Residue replacements in an antibody Fv against a Kribbella glyoxalase-family enzyme

A tryptophan in a loop, followed closely by a proline, a glutamine and a pair of glutamates, marked the site on the target, a catechol 2,3-dioxygenase-like lactoylglutathione lyase family enzyme from Kribbella. All structures and binding effects here were computed, not measured.

Target sequence: MTEQIPLSGVVLDAPDPRELAKFYRQLLGWEIVQDDENWAQLRGPAGSSKISIQREPHHRPPAWPSEPDRQQMQLHLDFEISDLGEAQQRAVSAGATVMDWQPQEEGVRIFADPVGHVFCLFLPGW

Starting Fv: VH: EVQLVESGGGLVQPGGSLRLSCAASGFTISKYYIHWVRQAPGKGLEWVAGIFPGGGRIYYADSVKGRFTISADTSKNTAYLQMNSLRAEDTAVYYCARLRSKRFSGFGYWGQGTLVTVSS VL: DIQMTQSPSSLSASVGDRVTITCRASQFIYYNLLAWYQQKPGKAPKLLIYGASTLESGVPSRFSGSGSGTDFTLTISSLQPEDFATYYCQQYYDTPYTFGQGTKVEIK

Computed backbone of the complex, before any changes:
């Protein structure tokens, strides 16, 4: 019998979990199900992993693109969407920054959330 | 099926002009970069210019800046390379090319090329 | 601009030989945004390898790519008659996207 361990979610750090949760609610349309000073959590559609946010007052925004002497992003979030222009407008309206370096912008758009976490919005197949 | 077809090559005198066309089918050019790559006879490949019509982005190689203008007509699904002030060193086969629809892929789609000869 | 230097400029080989072509970038190529192309006379280039090491769909498994950063290699494990062509590396990390000068592989 082979047991599989499900991925329950990812945890982002941020200086203010409640404020970052509002950004992801607006970006993703997910429900905030925990909204505490030190911890916030969003629940997405059935079958999606959760996104949680843990308070970290020493959070430092990562570099994009990667550079040896700068904070590394180490991880980033990928969200599949159906229309790049609409998705980018939605992300910017929520408070995202469009990153300067966009190597394959015909299929993938790269952003920073309000505290600098890198994420991508991409078309199916990208 | 993705296809790119170049046209408009020919013989021209130094200082002259030509406009090349890259007719696209199987995809909508407003959603992709279209690139021009040239190859002088017996020489290697040189990237010349790129356009992303949907994003309004245009890039040129230094060797052609100020002389060449890349453009697109999305209603005709066609990209263009307007070449002015042509020099002998612009003699080449000109290809249009596109990336595959896959992250970090290279130029997977190429046209057959169109020959431009600039003779003094 | 990022300069790409291929070695050798040409080589002669027999069917069945292992062929190795190298490509060196003047700057670090982040995310392995490097491709290899094959070109036969009178034809457009054909994509073989992208992302330094990923084989393009429909390309025979005797082709492989390796390397990262500034040093990249294309290998043909057992040369076939249809492999006599010119090979180019290309970086597509930063504009202008630049190609190596090419390596011509000829039959011995």
């Amino acid at each position: 019998m082979t047991e599989q361990i499900p991925l329950s979610g990812v945890v982002l750090d941020a200086p203010d979990p409640r404020e970052l949760a509002k950004f992801y609610r607006q970006l993703l349309g997910w429900e905030i199900v925990q909204d505490d000073e030190n911890w916030a959590q969003l629940r997405g559609p059935a079958g999606s992993s959760k996104i949680s946010i843990q308070r970290e007052p020493h959070h430092r925004p990562p570099a994009w693109p990667s550079e040896p002497d700068r904070q590394q992003m180490q991880l980033h979030l990928d969200f599949e969407i159906s229309d790049l222009g609409e998705a980018q407008q939605r992300a910017v309206s929520a408070g995202a920054t469009v990153m300067d370096w966009q190597p394959q912008e015909e299929g993938v758009r790269i952003f920073a959330d309000p505290v600098g976490h890198v994420f991508c919005l991409f078309l199916p197949g990208w | 099926e993705v296809q790119l077809v170049e046209s408009g090559g020919g013989l021209v005198q130094p200082g002259g002009s030509l406009r090349l066309s890259c007719a696209a089918s199987g995809f909508t050019i407003s959603k992709y970069y279209i690139h021009w790559v040239r190859q002088a006879p017996g020489k290697g490949l040189e990237w010349v210019a790129g356009i992303f019509p949907g994003g309004g982005r245009i890039y040129y190689a230094d060797s052609v800046k100020g002389r060449f203008t890349i453009s697109a007509d999305t209603s005709k699904n066609t990209a263009y390379l307007q070449m002015n002030s042509l020099r002998a060193e612009d003699t080449a086969v000109y290809y249009c090319a596109r990336l595959r629809s896959k992250r970090f892929s290279g130029f997977g789609y190429w046209g057959q090329g169109t020959l431009v000869t600039v003779s003094s | 601009d990022i300069q790409m230097t291929q070695s050798p400029s040409s080589l002669s080989a027999s069917v069945g030989d292992r062929v190795t072509i190298t490509c060196r970038a003047s700057q670090f190529i982040y995310y392995n945004l490097l491709a290899w192309y094959q070109q036969k006379p009178g034809k457009a280039p054909k994509l073989l390898i992208y992302g330094a090491s990923t084989l393009e769909s429909g390309v025979p498994s005797r082709f492989s790519g390796s390397g990262s950063g500034t040093d990249f290699t294309l290998t043909i494990s057992s040369l076939q008659p249809e492999d006599f062509a010119t090979y180019y590396c290309q970086q597509y990390y930063d504009t202008p996207y630049t190609f190596g000068q090419g390596t011509k592989v000829e039959i011995k």

HC and LC denote the binder's heavy and light chains, each numbered sequentially; residues without a prefix belong to the target. Each candidate was made from the parent, the best design so far.

The first candidate, HC F52->V in CDR-H2, replaced a ring that lay against E105 and E106. It appeared detrimental to predicted binding. No reliable pose emerged; valine may have been too short to cover the glutamate side chains.

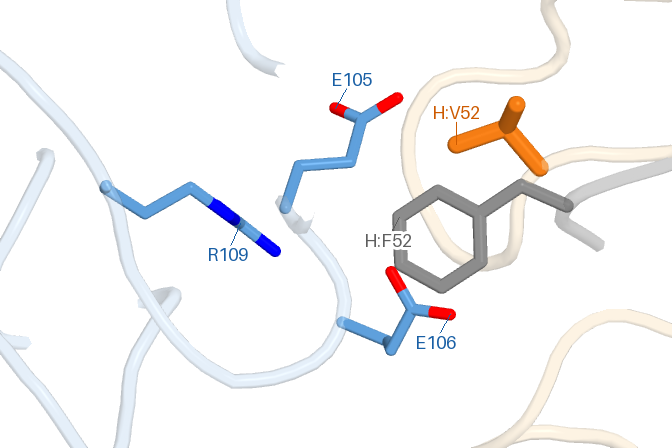
HC F52->V overlaid on the parent's pose near E105, E106 and R109, with the old side chain gray, the new one orange and target residues blue. Throughout, dashed lines are the polar contacts of just the one model drawn; a bond that most other predictions lack is treated as absent in the text.

LC Y31->W and LC L33->V came together in CDR-L1. The tyrosine had touched W64, P65 and W101 and hydrogen-bonded to the S66 backbone, while the leucine had met W101. In this variant, predicted binding was weaker than in the parent. The Fv could not be placed with confidence, and neither replacement could be blamed alone.

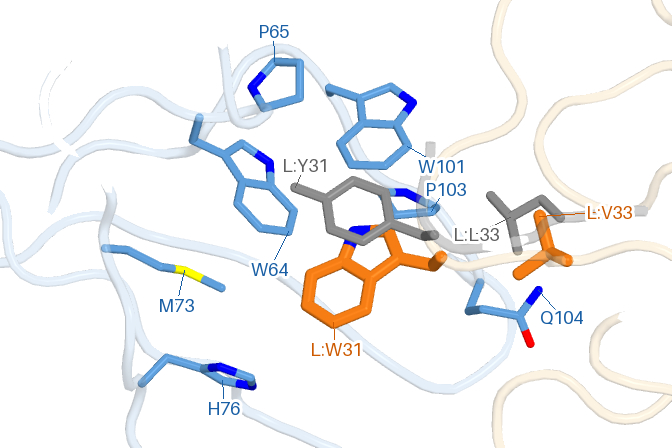
LC Y31->W and LC L33->V near W64, P65, W101 and P103.

HC F52->K, at the ring covering E105 and E106, was paired with LC Y93->M in CDR-L3, where tyrosine had rested on W101 and made a backbone hydrogen bond to it. The computed change in binding was a decrease. The pose was uncertain, possibly because aromatic packing had been removed from both chains.

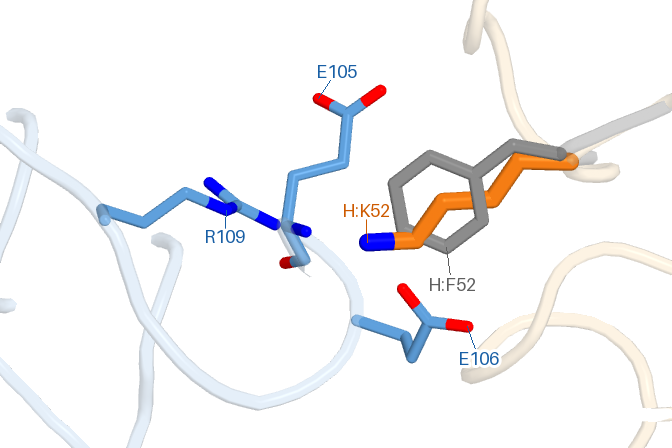
HC F52->K overlaid on the parent's pose near E105, E106 and R109.

HC R57->H changed a CDR-H2 arginine that packed against E105 and formed a salt bridge with it. It appeared to harm predicted binding. No dependable pose resulted, but histidine, shorter and mostly neutral, would probably pair poorly with the glutamate.

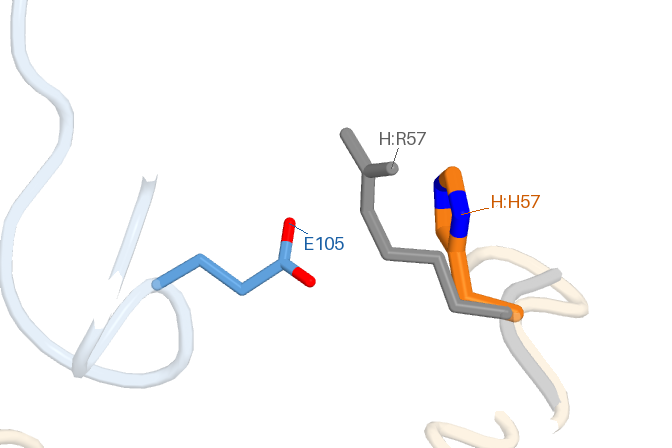
HC R57->H overlaid on the parent's pose near E105.

HC S101->F enlarged a CDR-H3 residue that sat against W126. The variant was predicted to bind more weakly than the parent. With the pose unresolved, crowding near the tryptophan remained only a guess.

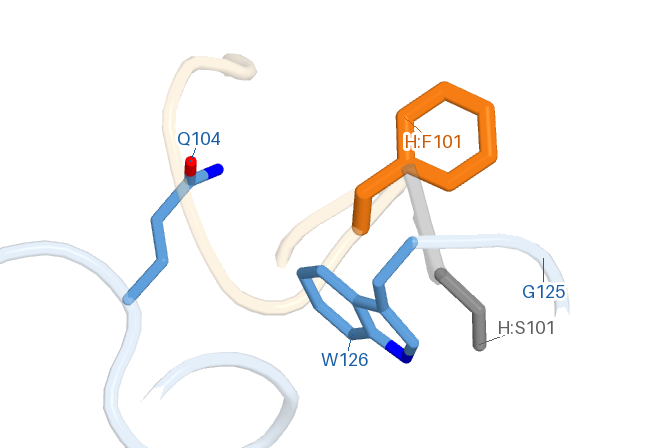
HC S101->F overlaid on the parent's pose near Q104, G125 and W126.

HC R100->A trimmed a CDR-H3 arginine that only grazed W126. Computed binding increased, and this candidate became the parent. Alanine made equally little contact, so the interface offered no explanation; shedding a long, charged side chain may have helped the loop settle.

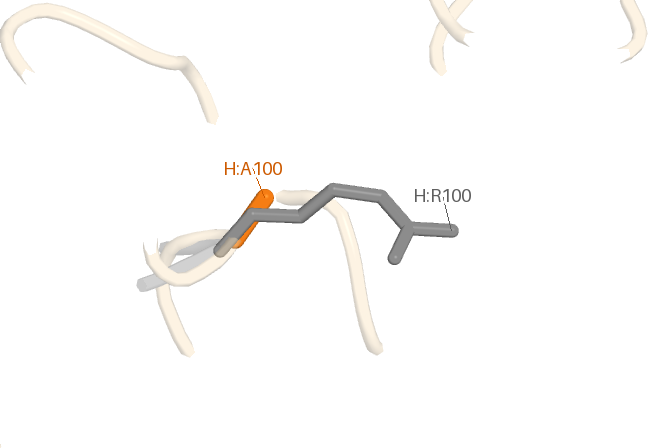
HC R100->A, with no target residue close enough to draw.

HC G55->R, at a CDR-H2 position without steady target contact, was combined with LC L33->F, at the leucine touching W101. The pair appeared beneficial to predicted binding and was carried forward. HC R55 formed a salt bridge with E105, though near the like charge of R109. LC F33 spread across W101, P103 and Q104, and HC Y33 gained packing on E106. Either the charge pairing or the broader ring could have supplied the gain.

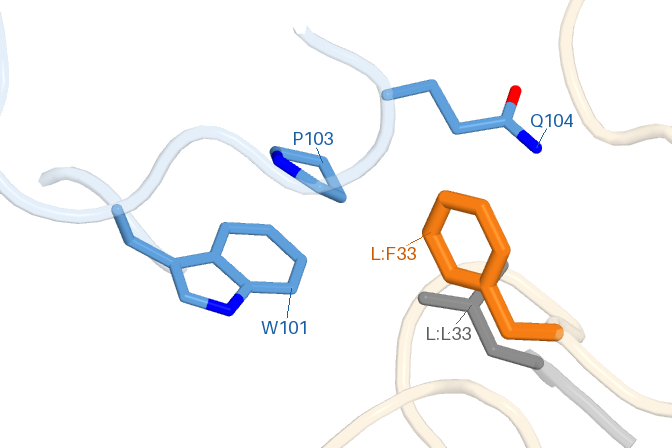
LC L33->F near W101, P103 and Q104.

HC P53->T altered a CDR-H2 proline with no lasting target contact. The variant's modelled binding was about as strong as the parent's, and the parent was kept. Threonine also stayed clear of the target. HC R55 gained packing on R109 while HC R57 lost packing on E105, perhaps an even trade.

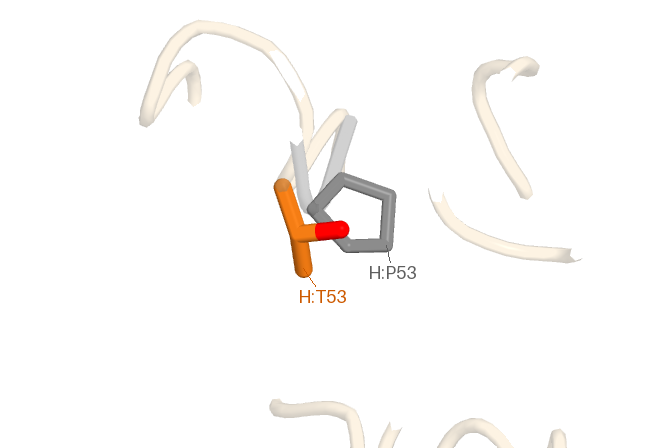
HC P53->T, with no target residue close enough to draw.

HC R57->L removed the arginine bridging to E105. The predicted effect was a drop in binding. Leucine hardly reached the glutamate. Together with the histidine result, this suggested that the position needed length and positive charge, even with HC R55 nearby.

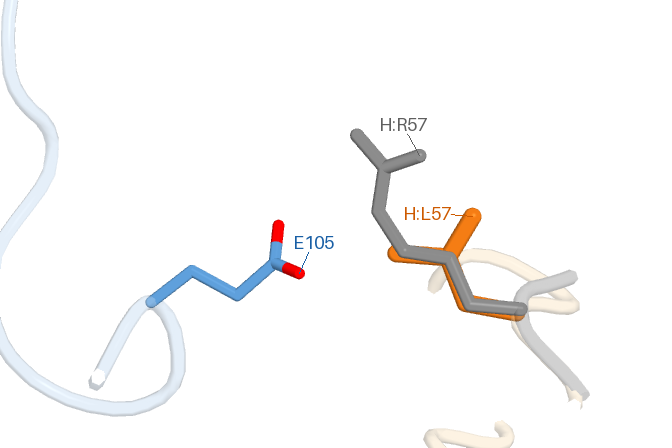
HC R57->L near E105.

LC Y92->L replaced a CDR-L3 tyrosine that just brushed Q104. It appeared favorable for predicted binding and gave the new parent. Leucine made no steady target contact. HC R55 gained packing on R109, but that had also happened with HC P53->T to no benefit, so the contacts left the gain unexplained.

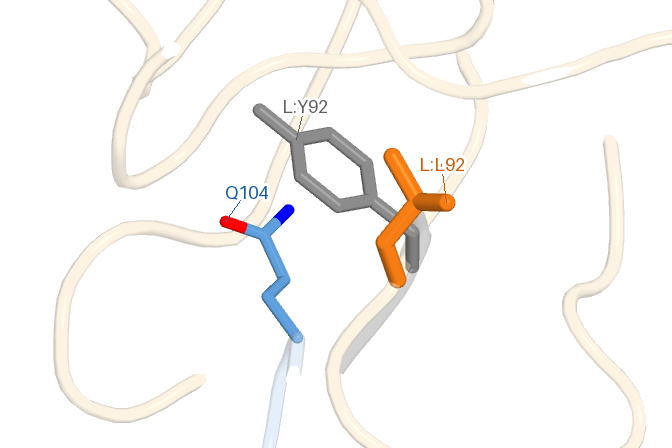
LC Y92->L near Q104.

HC A100->I and HC S105->N were made together in CDR-H3, where the alanine had skimmed W126 and the serine had made a backbone hydrogen bond to Q104. This variant's predicted binding was far weaker than the parent's. Isoleucine still scarcely met W126, while asparagine bonded to the P103 backbone instead. HC Y33 gained a backbone hydrogen bond with E106, but HC L99 packing and the HC F104 backbone bond were lost at Q104, as was LC Y30 packing on S66. Added bulk at either position may have displaced the loop.

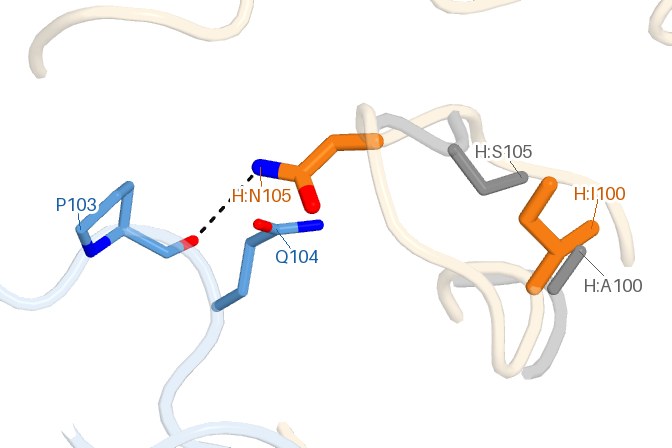
HC S105->N and HC A100->I near P103 and Q104.

HC S105->A removed the hydroxyl from that same serine beside Q104. Computed binding showed essentially no change, and the parent stayed. Alanine kept the backbone hydrogen bond, suggesting that the hydroxyl was dispensable.

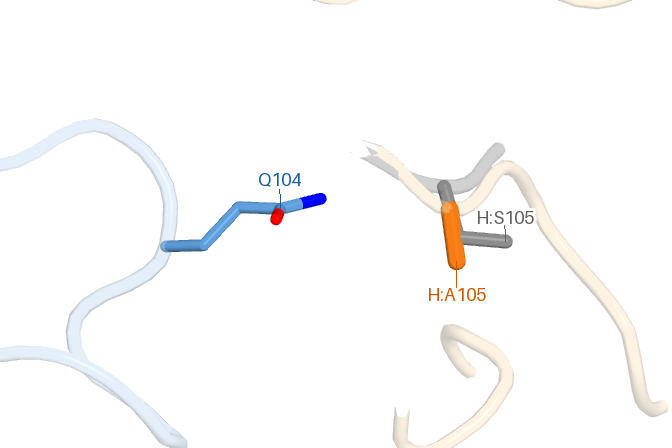
HC S105->A near Q104.

HC F52->R, at the ring on E105 and E106, was joined by HC F104->L, at a CDR-H3 residue bonded to Q104 through its backbone. The pair appeared highly detrimental to predicted binding. Leucine kept that bond, and HC K102 gained one to Q104. HC R52 touched E106 and formed a salt bridge with E105, close to R109, but HC R55 and HC R57 lost their bridges, and HC R55 its packing on R109. Too much positive charge may have crowded one glutamate, although the leucine's share was not isolated.

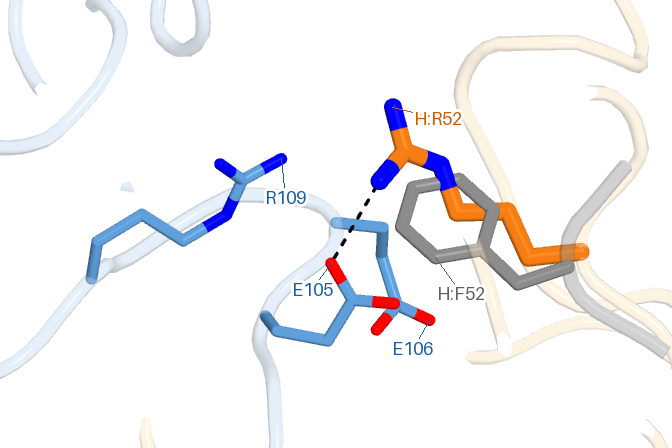
HC F52->R near E105, E106 and R109.

LC Y93->F took the hydroxyl off the ring resting on W101. The variant was predicted to bind about as strongly as the parent and was not adopted. Both the packing and the backbone hydrogen bond survived, neither apparently needing the hydroxyl.

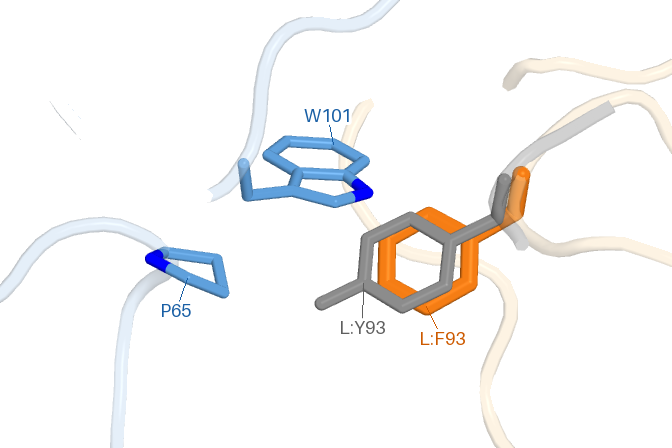
LC Y93->F near P65 and W101.

LC Y93->W enlarged the same ring against W101. The modelled change in binding was a decrease. Tryptophan touched P65 and W101 but lost the backbone bond. LC D94 gained contact with W101, while LC Y31 and LC F33 lost theirs. The larger ring probably disrupted the aromatic cluster around the target tryptophan.

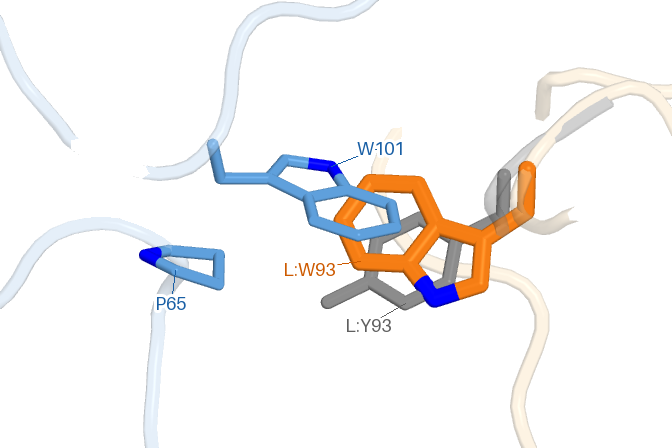
LC Y93->W near P65 and W101.

LC T54->S, at a CDR-L2 position lacking steady contact, was combined with LC Y93->F at the tyrosine on W101. The pair appeared inconsequential for predicted binding, leaving the parent in place. Serine stayed off the target and phenylalanine again kept the W101 contacts, so the CDR-L2 replacement seemed neutral too.

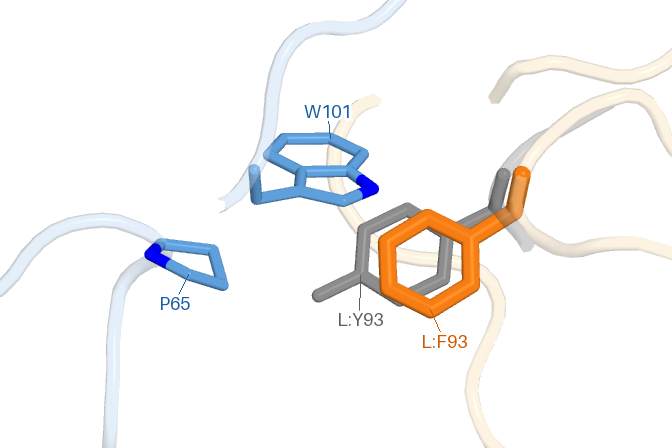
LC Y93->F near P65 and W101.

HC S105->L lengthened the serine whose backbone bonded to Q104. In this variant, predicted binding was much weaker than in the parent. Leucine lost that bond and only grazed P103 and Q104. HC L99 came away from Q104 and HC S101 from W126, and the salt bridge from HC R103 to D78 broke. Since alanine had been tolerated, excess size probably shifted CDR-H3.

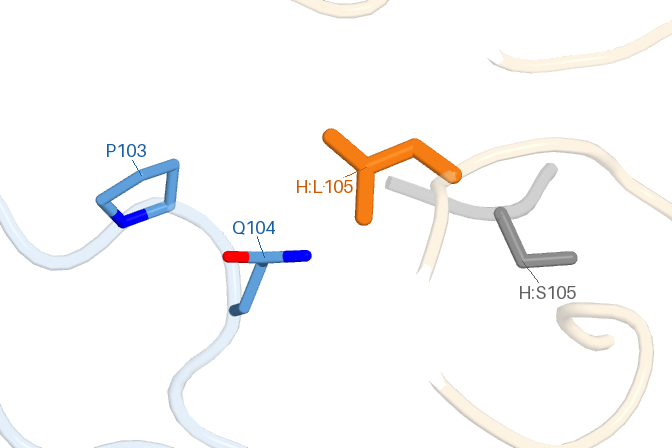
HC S105->L near P103 and Q104.

The best design carried HC G55->R, HC R100->A, LC L33->F and LC Y92->L. It was predicted to bind far better than the starting Fv, with moderate confidence in the modelled interface.

Final Fv: VH: EVQLVESGGGLVQPGGSLRLSCAASGFTISKYYIHWVRQAPGKGLEWVAGIFPGRGRIYYADSVKGRFTISADTSKNTAYLQMNSLRAEDTAVYYCARLASKRFSGFGYWGQGTLVTVSS VL: DIQMTQSPSSLSASVGDRVTITCRASQFIYYNFLAWYQQKPGKAPKLLIYGASTLESGVPSRFSGSGSGTDFTLTISSLQPEDFATYYCQQLYDTPYTFGQGTKVEIK

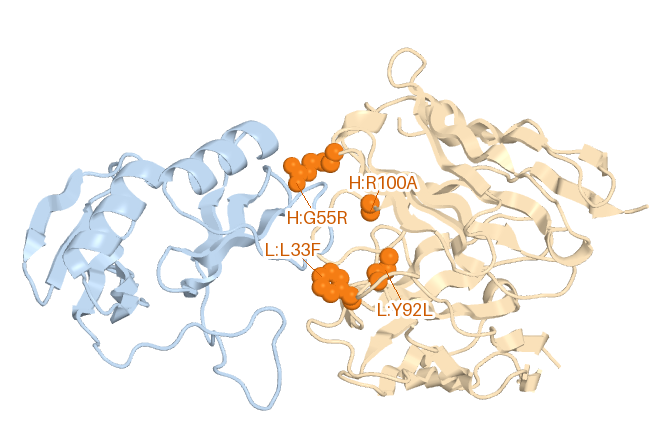
The final complex, with the target pale blue, the binder pale orange and side chains differing from the start as orange spheres.

Overall, the predictions favored aromatic rings around W101: LC Y31, which also reached W64, P65 and S66; LC F33, although it was introduced only alongside HC R55; and tyrosine or phenylalanine at LC 93. At E105 and E106, they favored packing by HC Y32, HC Y33 and HC F52, with long, positive side chains bridging to E105 from HC 57 and probably HC 55. CDR-H3 held Q104 through HC L99 and the backbones of HC 104 and HC 105, the latter best kept as small as serine or alanine. HC S101 lay against W126, and HC R103, never varied, paired with D78 and touched V108 and W126. At the margins, alanine at HC 100 and leucine at LC 92 were preferred to the larger originals.

The predictions argued against bulky side chains at HC 101 and HC 105, tryptophan at LC 93 and giving up the arginine at HC 57. Every candidate that lost the HC F52 ring also fared worse, including those that put a positive charge there.